# Tuning a helical minibinder against desulfoferrodoxin

An exposed β-sheet is an awkward surface to grip. On this site of desulfoferrodoxin from Eubacteriales, greasy tryptophan and valine side chains lie among lysines, an arginine and acidic loop residues. A binder has to cover the nonpolar patches while leaving nearby charges access to water or a partner.

The target sequence: MSRFLQCKECHGICLVLFGKEDAGCGTYEKLHANTSDGAVEKHLPVVKAWKNVVEVRVGENDHPMADDHFITWVYLETTRGGHLRVLKPGDEPAAVFSLSDEEKPLAVYEYCNLHGLWKKELDA

The starting binder, a helical protein of 91 residues: GREFEDEVFDRAHRKLRRFLRRELRRAIRRGELNRQEARNLGVRMLRALFRVYEEVDYRGKSVEELVAEIMAILKRDFARELRELLRRKAQ

Backbone model:
């Protein structure tokens, strides 16, 4: 399960690659997915997969991609690690990932600069 | 998964990727698109593959026929999207 922290001062976001479950060090706080008051239909990732190709849209209705309000990145967690796609204002609120033959998708995360971290679990 | 439908998707996806690589590189080289515009058009076309794949009528068609039909739709959509982007930039 991927763990994201945010710096209290600069608001930079980090992925914890190794360490204890509660790896906050005072300067960082843990981000909790799906806890914002943002619209679910614009923030909860929507995922389609065919063979090794995974389409992620944010969300059921496309999220704005304006300079002051946009999806900053999409992260696909897999059985072999993860795939990060960084997005900028004006980009499509979506990403398409290609996985290796043995690699299975597990979860999708996305971060909205105003409405925080959102997660969709992927089950068979 | 359906083995037949999976093969159709896999073939169309590989063909679309090759087509996009060629055409988007050409558009950048000609100064028609910047890198962000090319990336976004590529993403829109990949999203279109997922949609067209689900909408095409599979009845009585071979894998080859379906892939050709899907690619014809996607190539037509690509040309339209590119023309619209170029029209907006000329304003």
């Amino acid at each position: 399960m991927s763990r994201f922290l945010q710096c209290k001062e600069c608001h930079g976001i980090c992925l914890v690659l190794f360490g204890k479950e509660d790896a906050g060090c005072g300067t960082y706080e843990k981000l909790h997915a799906n806890t914002s008051d943002g619209a679910v239909e614009k923030h909860l990732p929507v995922v389609k997969a065919w063979k090794n190709v995974v389409e992620v849209r944010v969300g059921e209705n496309d999220h704005p991609m304006a300079d002051d309000h946009f999806i900053t990145w999409v992260y696909l967690e897999t059985t072999r690690g993860g795939h990060l796609r960084v997005l900028k204002p004006g980009d499509e609120p979506a990403a398409v990932f290609s996985l290796s033959d043995e690699e299975k998708p597990l979860a999708v995360y996305e971060y909205c600069n105003l409405h925080g971290l959102w997660k969709k679990e992927l089950d068979a | 998964g359906r083995e037949f439908e999976d093969e159709v998707f896999d073939r169309a996806h590989r063909k679309l990727r090759r087509f996009l690589r060629r055409e988007l590189r050409r558009a950048i080289r000609r100064g028609e698109l910047n890198r962000q515009e090319a990336r976004n058009l590529g993403v829109r076309m990949l999203r279109a593959l997922f949609r067209v794949y689900e909408e095409v009528d599979y009845r009585g068609k071979s894998v080859e026929e379906l892939v050709a039909e899907i690619m014809a739709i996607l190539k037509r959509d690509f040309a339209r999207e590119l023309r619209e982007l170029l029209r907006r930039k000329a304003q």

Every structure and outcome here was computed, with nothing measured at the bench. Each trial made one or more swaps in the parent, the best design up to that point, and was compared with it.

## Trial 1: Arg47Phe

Arg47, on the binder's second helix, formed salt bridges with the target's Asp62 and Glu92 and lay against Ala94, close to the like charge of Arg57. Swapping it for phenylalanine ranked worse. The ring touched target Glu55, Arg57, Ala94 and Val96, but the salt bridges vanished and binder Val43 lost its packing. A rigid ring may fit poorly here.

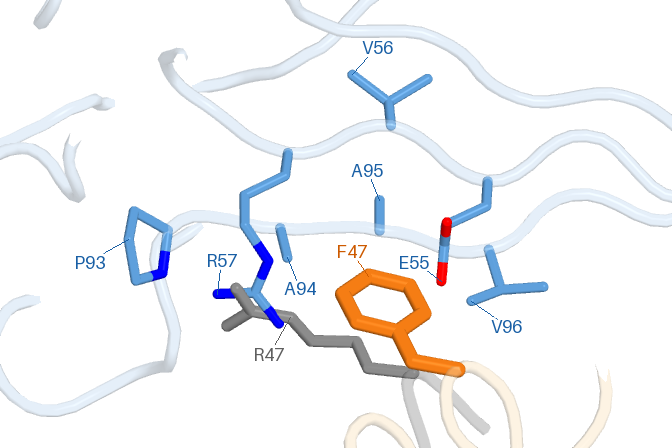
Arg47Phe near target Glu55, Arg57, Ala94 and Val96, with the old side chain gray, the new one orange and target residues blue. Here and below, any dashes link polar atoms that lie close in one sampled model; the description keeps to bonds found in a majority of the models.

## Trial 2: Asp10Met

On the binder's first helix, Asp10 rested against the target's Lys51. With methionine there, predicted binding was stronger, and this design became the parent. Met10 kept the lysine contact and also reached target Val53, probably because a longer, nonpolar chain can cover a valine that aspartate cannot.

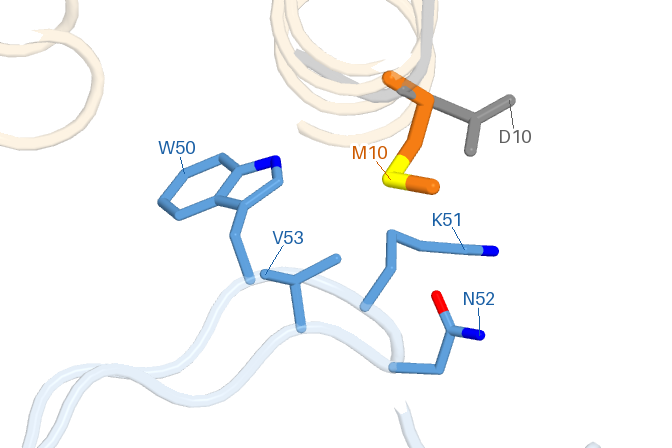
Asp10Met beside target Trp50, Lys51, Asn52 and Val53.

## Trial 3: Asn40Phe and Phe50Ala

Both swaps fell on the second helix. Asn40 hydrogen-bonded to the target's Asp91 and the backbone of Gly90 and Glu92, while Phe50 lay across target Lys48, Ala49, Val53 and Glu55. The pair ranked far worse, and the binder could not be placed reliably. Losing either the hydrogen bonds or the broad ring could have been responsible.

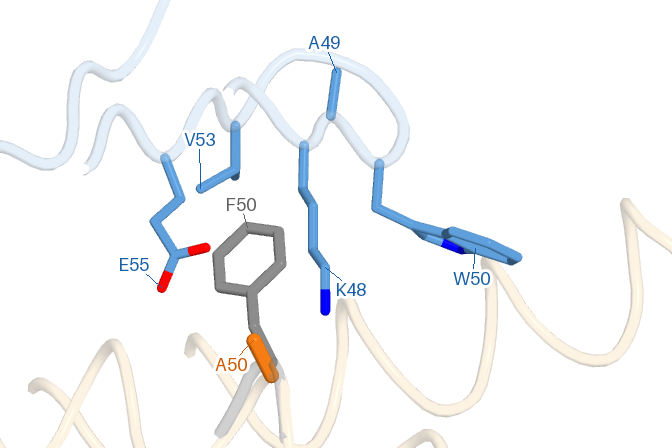
Phe50Ala laid onto the parent's pose, with target Lys48, Ala49, Trp50, Val53 and Glu55.

## Trial 4: His13Phe

His13, on the first helix, touched the target's Val53. Phenylalanine was predicted to be harmless but brought no gain, so the parent stayed. The new ring met the same valine, suggesting that either ring can cover it.

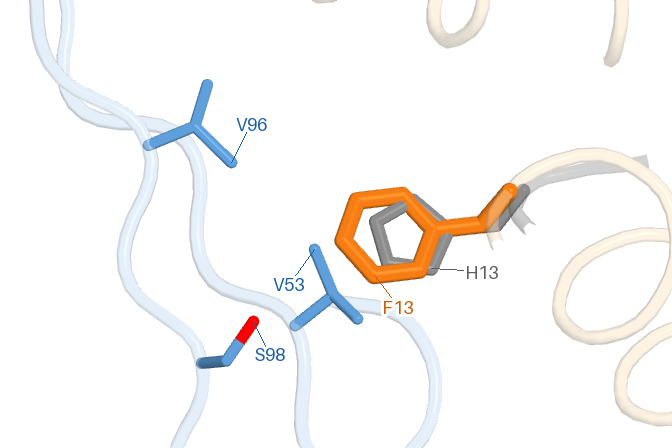
His13Phe with target Val53, Val96 and Ser98.

## Trial 5: Phe50Lys

This swap put a charged chain in place of the binder ring spanning target Lys48, Ala49, Val53 and Glu55. Predicted binding was much weaker, and no dependable pose emerged. Since Phe50 alone had changed, it looks like an anchor. Lysine probably covers the strands poorly and brings unwelcome charge near target Lys48.

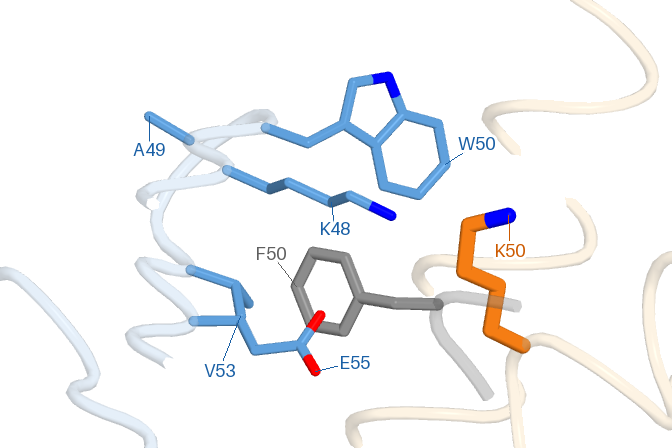
Phe50Lys with target Lys48, Ala49, Trp50, Val53 and Glu55.

## Trial 6: Phe9His and Arg47Val

The binder's Phe9 touched target Trp50 and Val53, and Arg47 paired with target Asp62 and Glu92. Together, the swaps were predicted to be very harmful. His9 kept only Trp50, and Val47 reached only Glu55. Both helices thus lost coverage, and the blame cannot be divided.

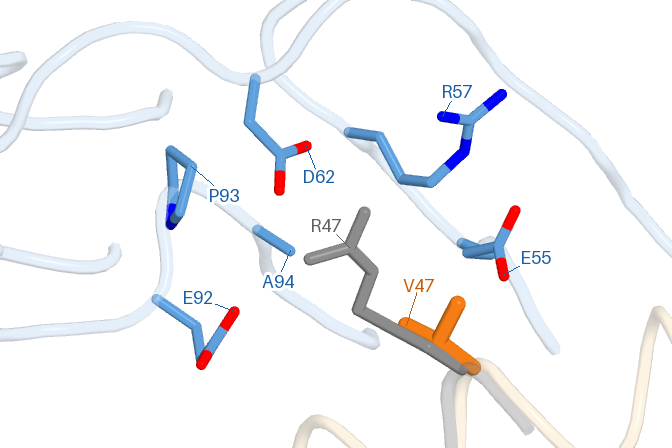
Arg47Val with target Glu55, Arg57, Asp62, Glu92 and Ala94.

## Trial 7: Glu54Asp

Glu54, late in the binder's second helix, made a salt bridge with the target's Lys48. Shortening it to aspartate left the ranking about level, and the parent was retained. The bridge survived, so either acid apparently has enough reach.

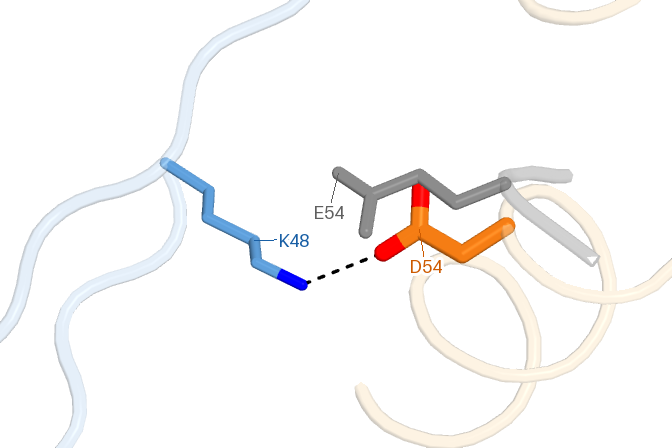
Glu54Asp beside target Lys48.

## Trial 8: Tyr53His and Asp77Glu

The binder's Tyr53 leaned on target Trp50, while Asp77, on the third helix, had no lasting target contact. This variant ranked better, and both swaps were carried forward. His53 still met Trp50, and Glu77 stayed off the interface. Elsewhere, binder Arg2 gained a hydrogen bond to the backbone of target Ala49, and binder Glu54 added packing against target Lys48. A subtle reseating may have helped, though neither swap can be credited alone.

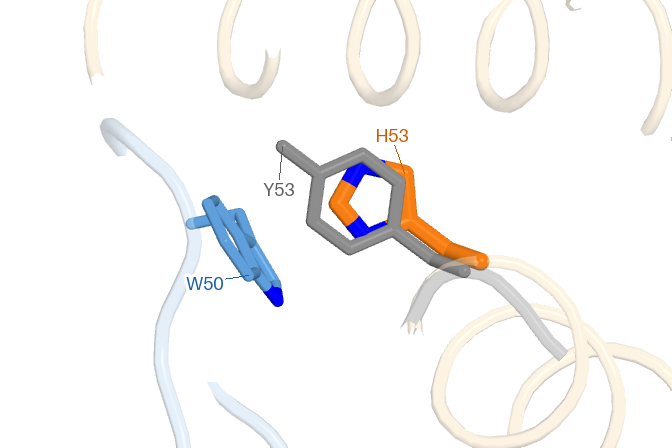
Tyr53His beside target Trp50.

## Trial 9: His13Phe and Leu66Ile

In the new parent, His13 still touched target Val53, and Leu66 sat on the third helix, clear of the target. Predicted binding was essentially unchanged, and neither swap was kept. Phe13 took over the valine contact while Ile66 touched nothing on the target, leaving much the same interface.

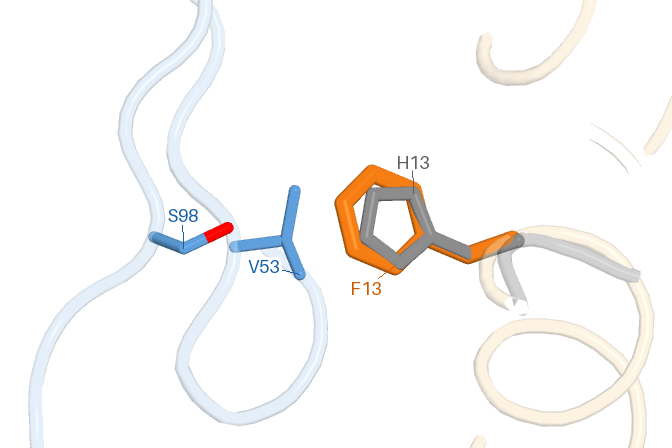
His13Phe with target Val53 and Ser98.

## Trial 10: Asp6Glu, Met10Tyr, Arg17Tyr and Glu54Ala

The binder's Asp6 touched target Lys51, Met10 covered Lys51 and Val53, Arg17 grazed Ser98, and Glu54 paired with Lys48. The combination ranked worse. Glu6 added target Trp50, but Tyr10 missed Val53, and neither Tyr17 nor Ala54 held a steady contact. The uncovered valine and missing salt bridge are both plausible costs.

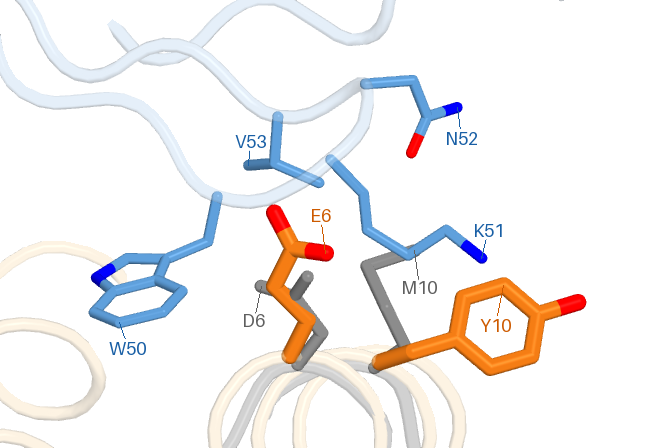
Met10Tyr and Asp6Glu with target Trp50, Lys51, Asn52 and Val53.

## Trial 11: Arg2Leu and Met10Gln

The binder's Arg2 touched target Trp50 and hydrogen-bonded to the Ala49 backbone, while Met10 spanned target Lys51 and Val53. Predicted binding came out weaker. Leu2 kept the tryptophan contact but lost the hydrogen bond. Gln10 bonded to the target's Trp50 backbone and gave up Val53, perhaps a poor trade of nonpolar cover for a polar contact.

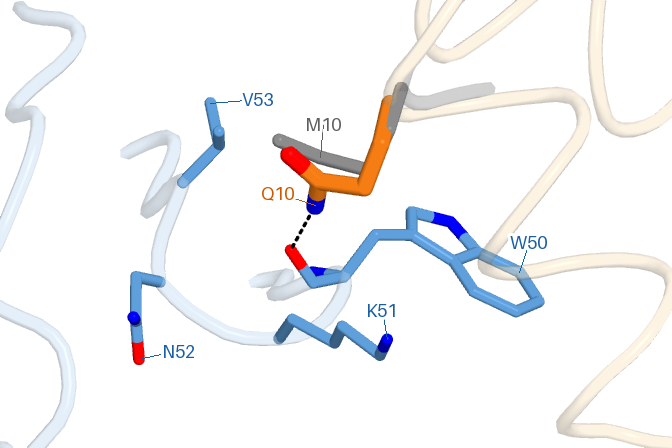
Met10Gln with target Trp50, Lys51, Asn52 and Val53.

## Trial 12: His13Phe

The binder's His13, still against target Val53, was swapped by itself in the current parent. The two designs ranked about equally, so histidine stayed. Phenylalanine again made the same contact, with apparently no new surface to cover.

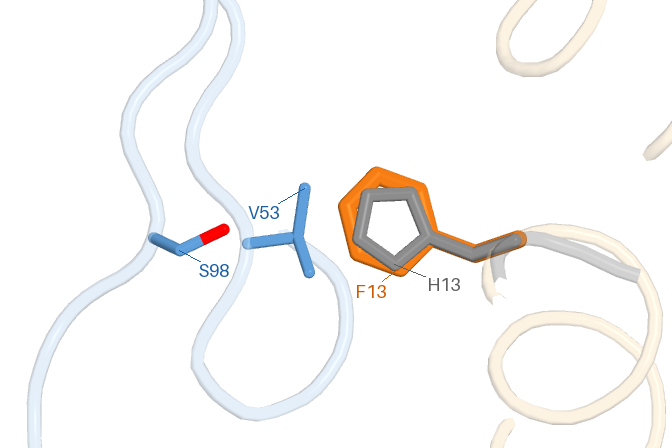
His13Phe beside target Val53 and Ser98.

## Trial 13: Asp6Leu, Gln36Ser, Phe50Tyr and Glu54Thr

The binder's Asp6 touched target Lys51, Gln36 hydrogen-bonded to Asp91, and Glu54 paired with Lys48. Binder Phe50 sat among target Lys48, Trp50, Val53 and Glu55. The variant ranked far worse and had no trustworthy pose. Even an added hydroxyl may disturb the Phe50 site, but the accompanying swaps could equally explain the fall.

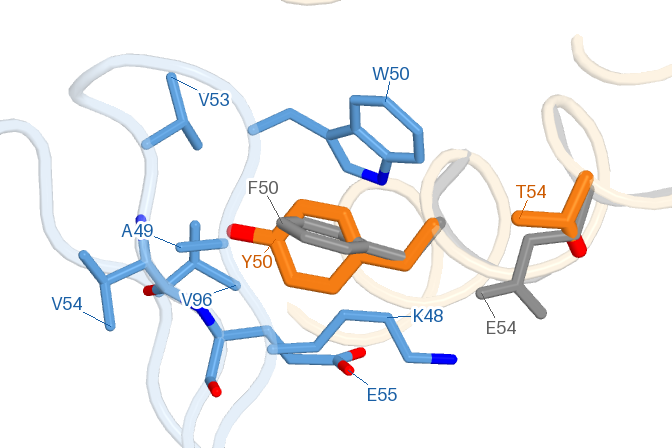
Phe50Tyr and Glu54Thr laid onto the parent's pose, with target Lys48, Trp50, Val53 and Glu55.

## Trial 14: Arg17Val and Arg47Lys

The binder's Arg17 only brushed target Ser98, whereas Arg47 bridged to Asp62 and Glu92 and touched Arg57 and Ala94. These swaps were predicted to be harmless, though no improvement, and were not adopted. Val17 made no steady contact. Lys47 kept the Glu92 bridge and lay along target Glu55 and Arg57, seemingly an adequate substitute.

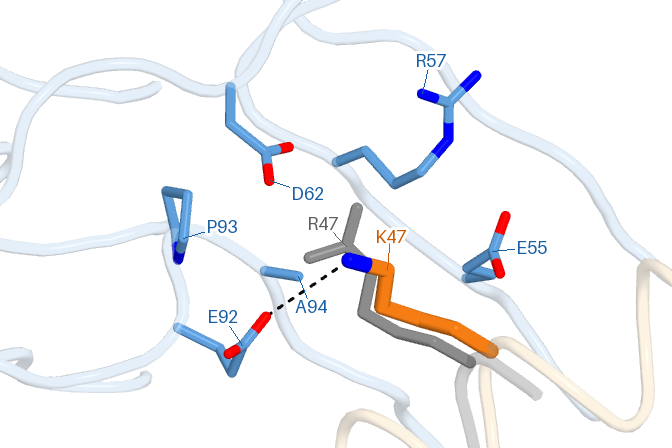
Arg47Lys with target Glu55, Arg57, Asp62, Glu92 and Ala94.

## Trial 15: Arg47Lys

Here the binder's Arg47, partner of target Asp62 and Glu92, was the only residue changed. Predicted binding held about steady, as did the parent. Lysine again paired with Glu92 but not Asp62, which suggests that the Asp62 bridge is dispensable when a long, flexible chain fills this position.

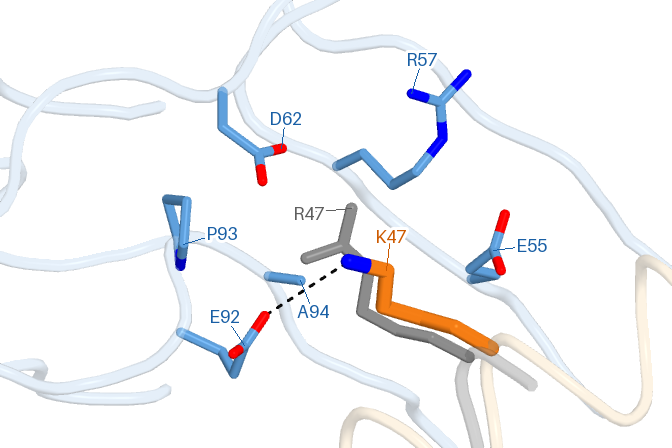
Arg47Lys among target Glu55, Arg57, Asp62, Glu92 and Ala94.

## Trial 16: Phe9Asn and Asn40Tyr

The binder's Phe9 covered target Trp50 and Val53, and Asn40 hydrogen-bonded to the backbone of target Gly90 and Glu92. Predicted binding was far weaker after the swaps. Asn9 lost Val53, while Tyr40 lay against target Asp91 and Glu92 without the backbone bonds. Binder Gln36 also lost its bond to Asp91. Each swap seems to have brought the opposite chemistry to what its spot needed.

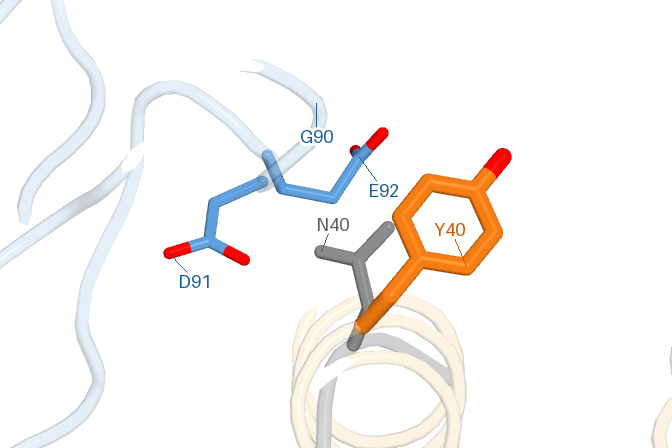
Asn40Tyr with target Gly90, Asp91 and Glu92.

## Trial 17: Asp6Glu, His13Phe, Arg47Met and Val56Lys

The binder's Asp6 touched target Lys51, His13 touched Val53, and Arg47 held its salt bridges beside target Arg57. Binder Val56, in a loop, had no steady contact. This set was predicted to be helpful and became the parent.

Glu6 shifted to target Trp50, Phe13 stayed on Val53, and Lys56 remained off the interface. Met47 lay against target Glu55, Arg57 and Ala94. It gave up the salt bridges but removed the like-charge pairing, and it can flex where the phenylalanine of trial 1 could not. That may explain the gain, although Met47 was never tested alone.

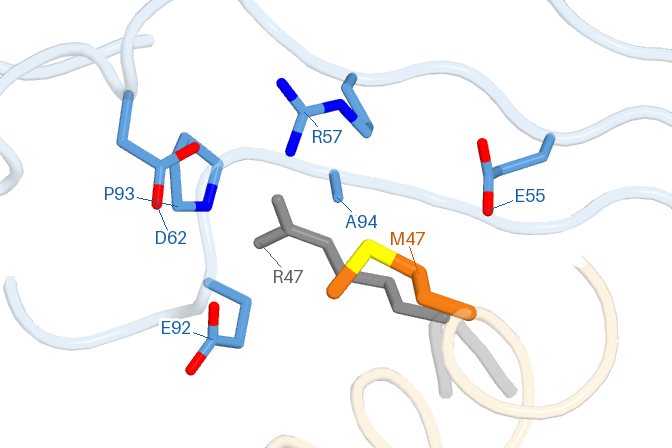
Arg47Met with target Glu55, Arg57, Asp62, Glu92 and Ala94.

## Trial 18: Phe9Leu and Met10Trp

These neighbors on the binder's first helix shared target Val53, with Phe9 also on Trp50 and Met10 on Lys51. Changing both ranked worse. Trp10 kept methionine's partners and added target Asn52, but Leu9 lost Val53, and binder Phe50 slipped off target Ala49. Extra bulk at one position apparently did not make up for lost reach next door.

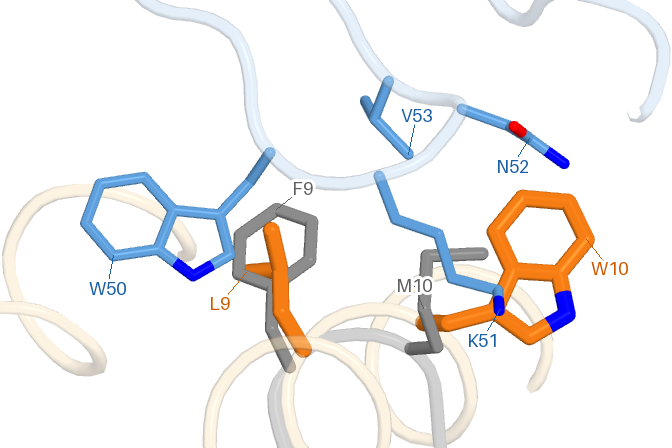
Met10Trp and Phe9Leu with target Trp50, Lys51, Asn52 and Val53.

## Trial 19: Phe13Trp, Asn40Lys, Met47Tyr and His53Met

The binder's Phe13 touched target Val53, and Asn40 bonded to the Gly90 and Glu92 backbone. Met47 lay on target Glu55, Arg57 and Ala94, and His53 on Trp50. The variant ranked far worse. Trp13 added target Val96 and Met53 kept Trp50, but Lys40 lost the Glu92 backbone bond and Tyr47 lost Ala94. As in trial 1, a ring at 47 coincided with binder Val43 leaving target Ala94, though no single cause was isolated.

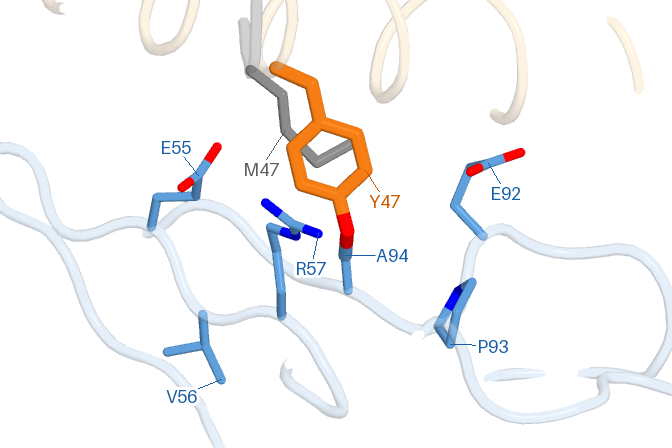
Met47Tyr with target Glu55, Arg57, Glu92 and Ala94.

## The resulting design

The best design came from trial 17. It carried Asp6Glu, Asp10Met, His13Phe, Arg47Met, Tyr53His, Val56Lys and Asp77Glu, ranked far better than the start, and had a confidently predicted interface.

Its sequence: GREFEEEVFMRAFRKLRRFLRRELRRAIRRGELNRQEARNLGVRMLMALFRVHEEKDYRGKSVEELVAEIMAILKREFARELRELLRRKAQ

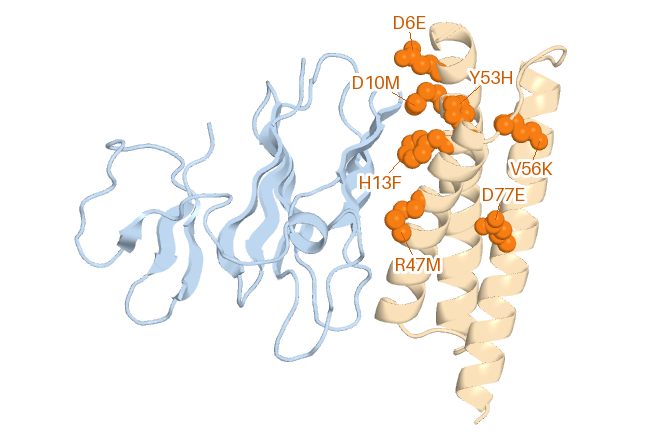
The final complex, with the target pale blue, the binder pale orange and side chains that differ from the start as orange spheres.

## What this target wants

The predictions favor nonpolar cover around the target's Trp50 and Val53. Binder Phe50 has the clearest support as an anchor, and methionine at 10 was the only swap to help by itself. Phe9 looks worth keeping, although its replacements all came with other swaps. Histidine or phenylalanine serves at 13, and histidine suits 53.

At the target's Gly90 to Glu92 loop, the models favor polar partners: binder Asn40 for the backbone, flanked by Gln36, Arg39 and Arg44. Binder position 47 seems to want a long, flexible chain such as methionine, lysine or arginine, and either acid at 54 can pair with target Lys48.

The predictions argue against lysine at binder position 50 and rings at 47. More tentatively, they discourage smaller side chains at 9, polar or aromatic ones at 10, and bulky replacements for Asn40.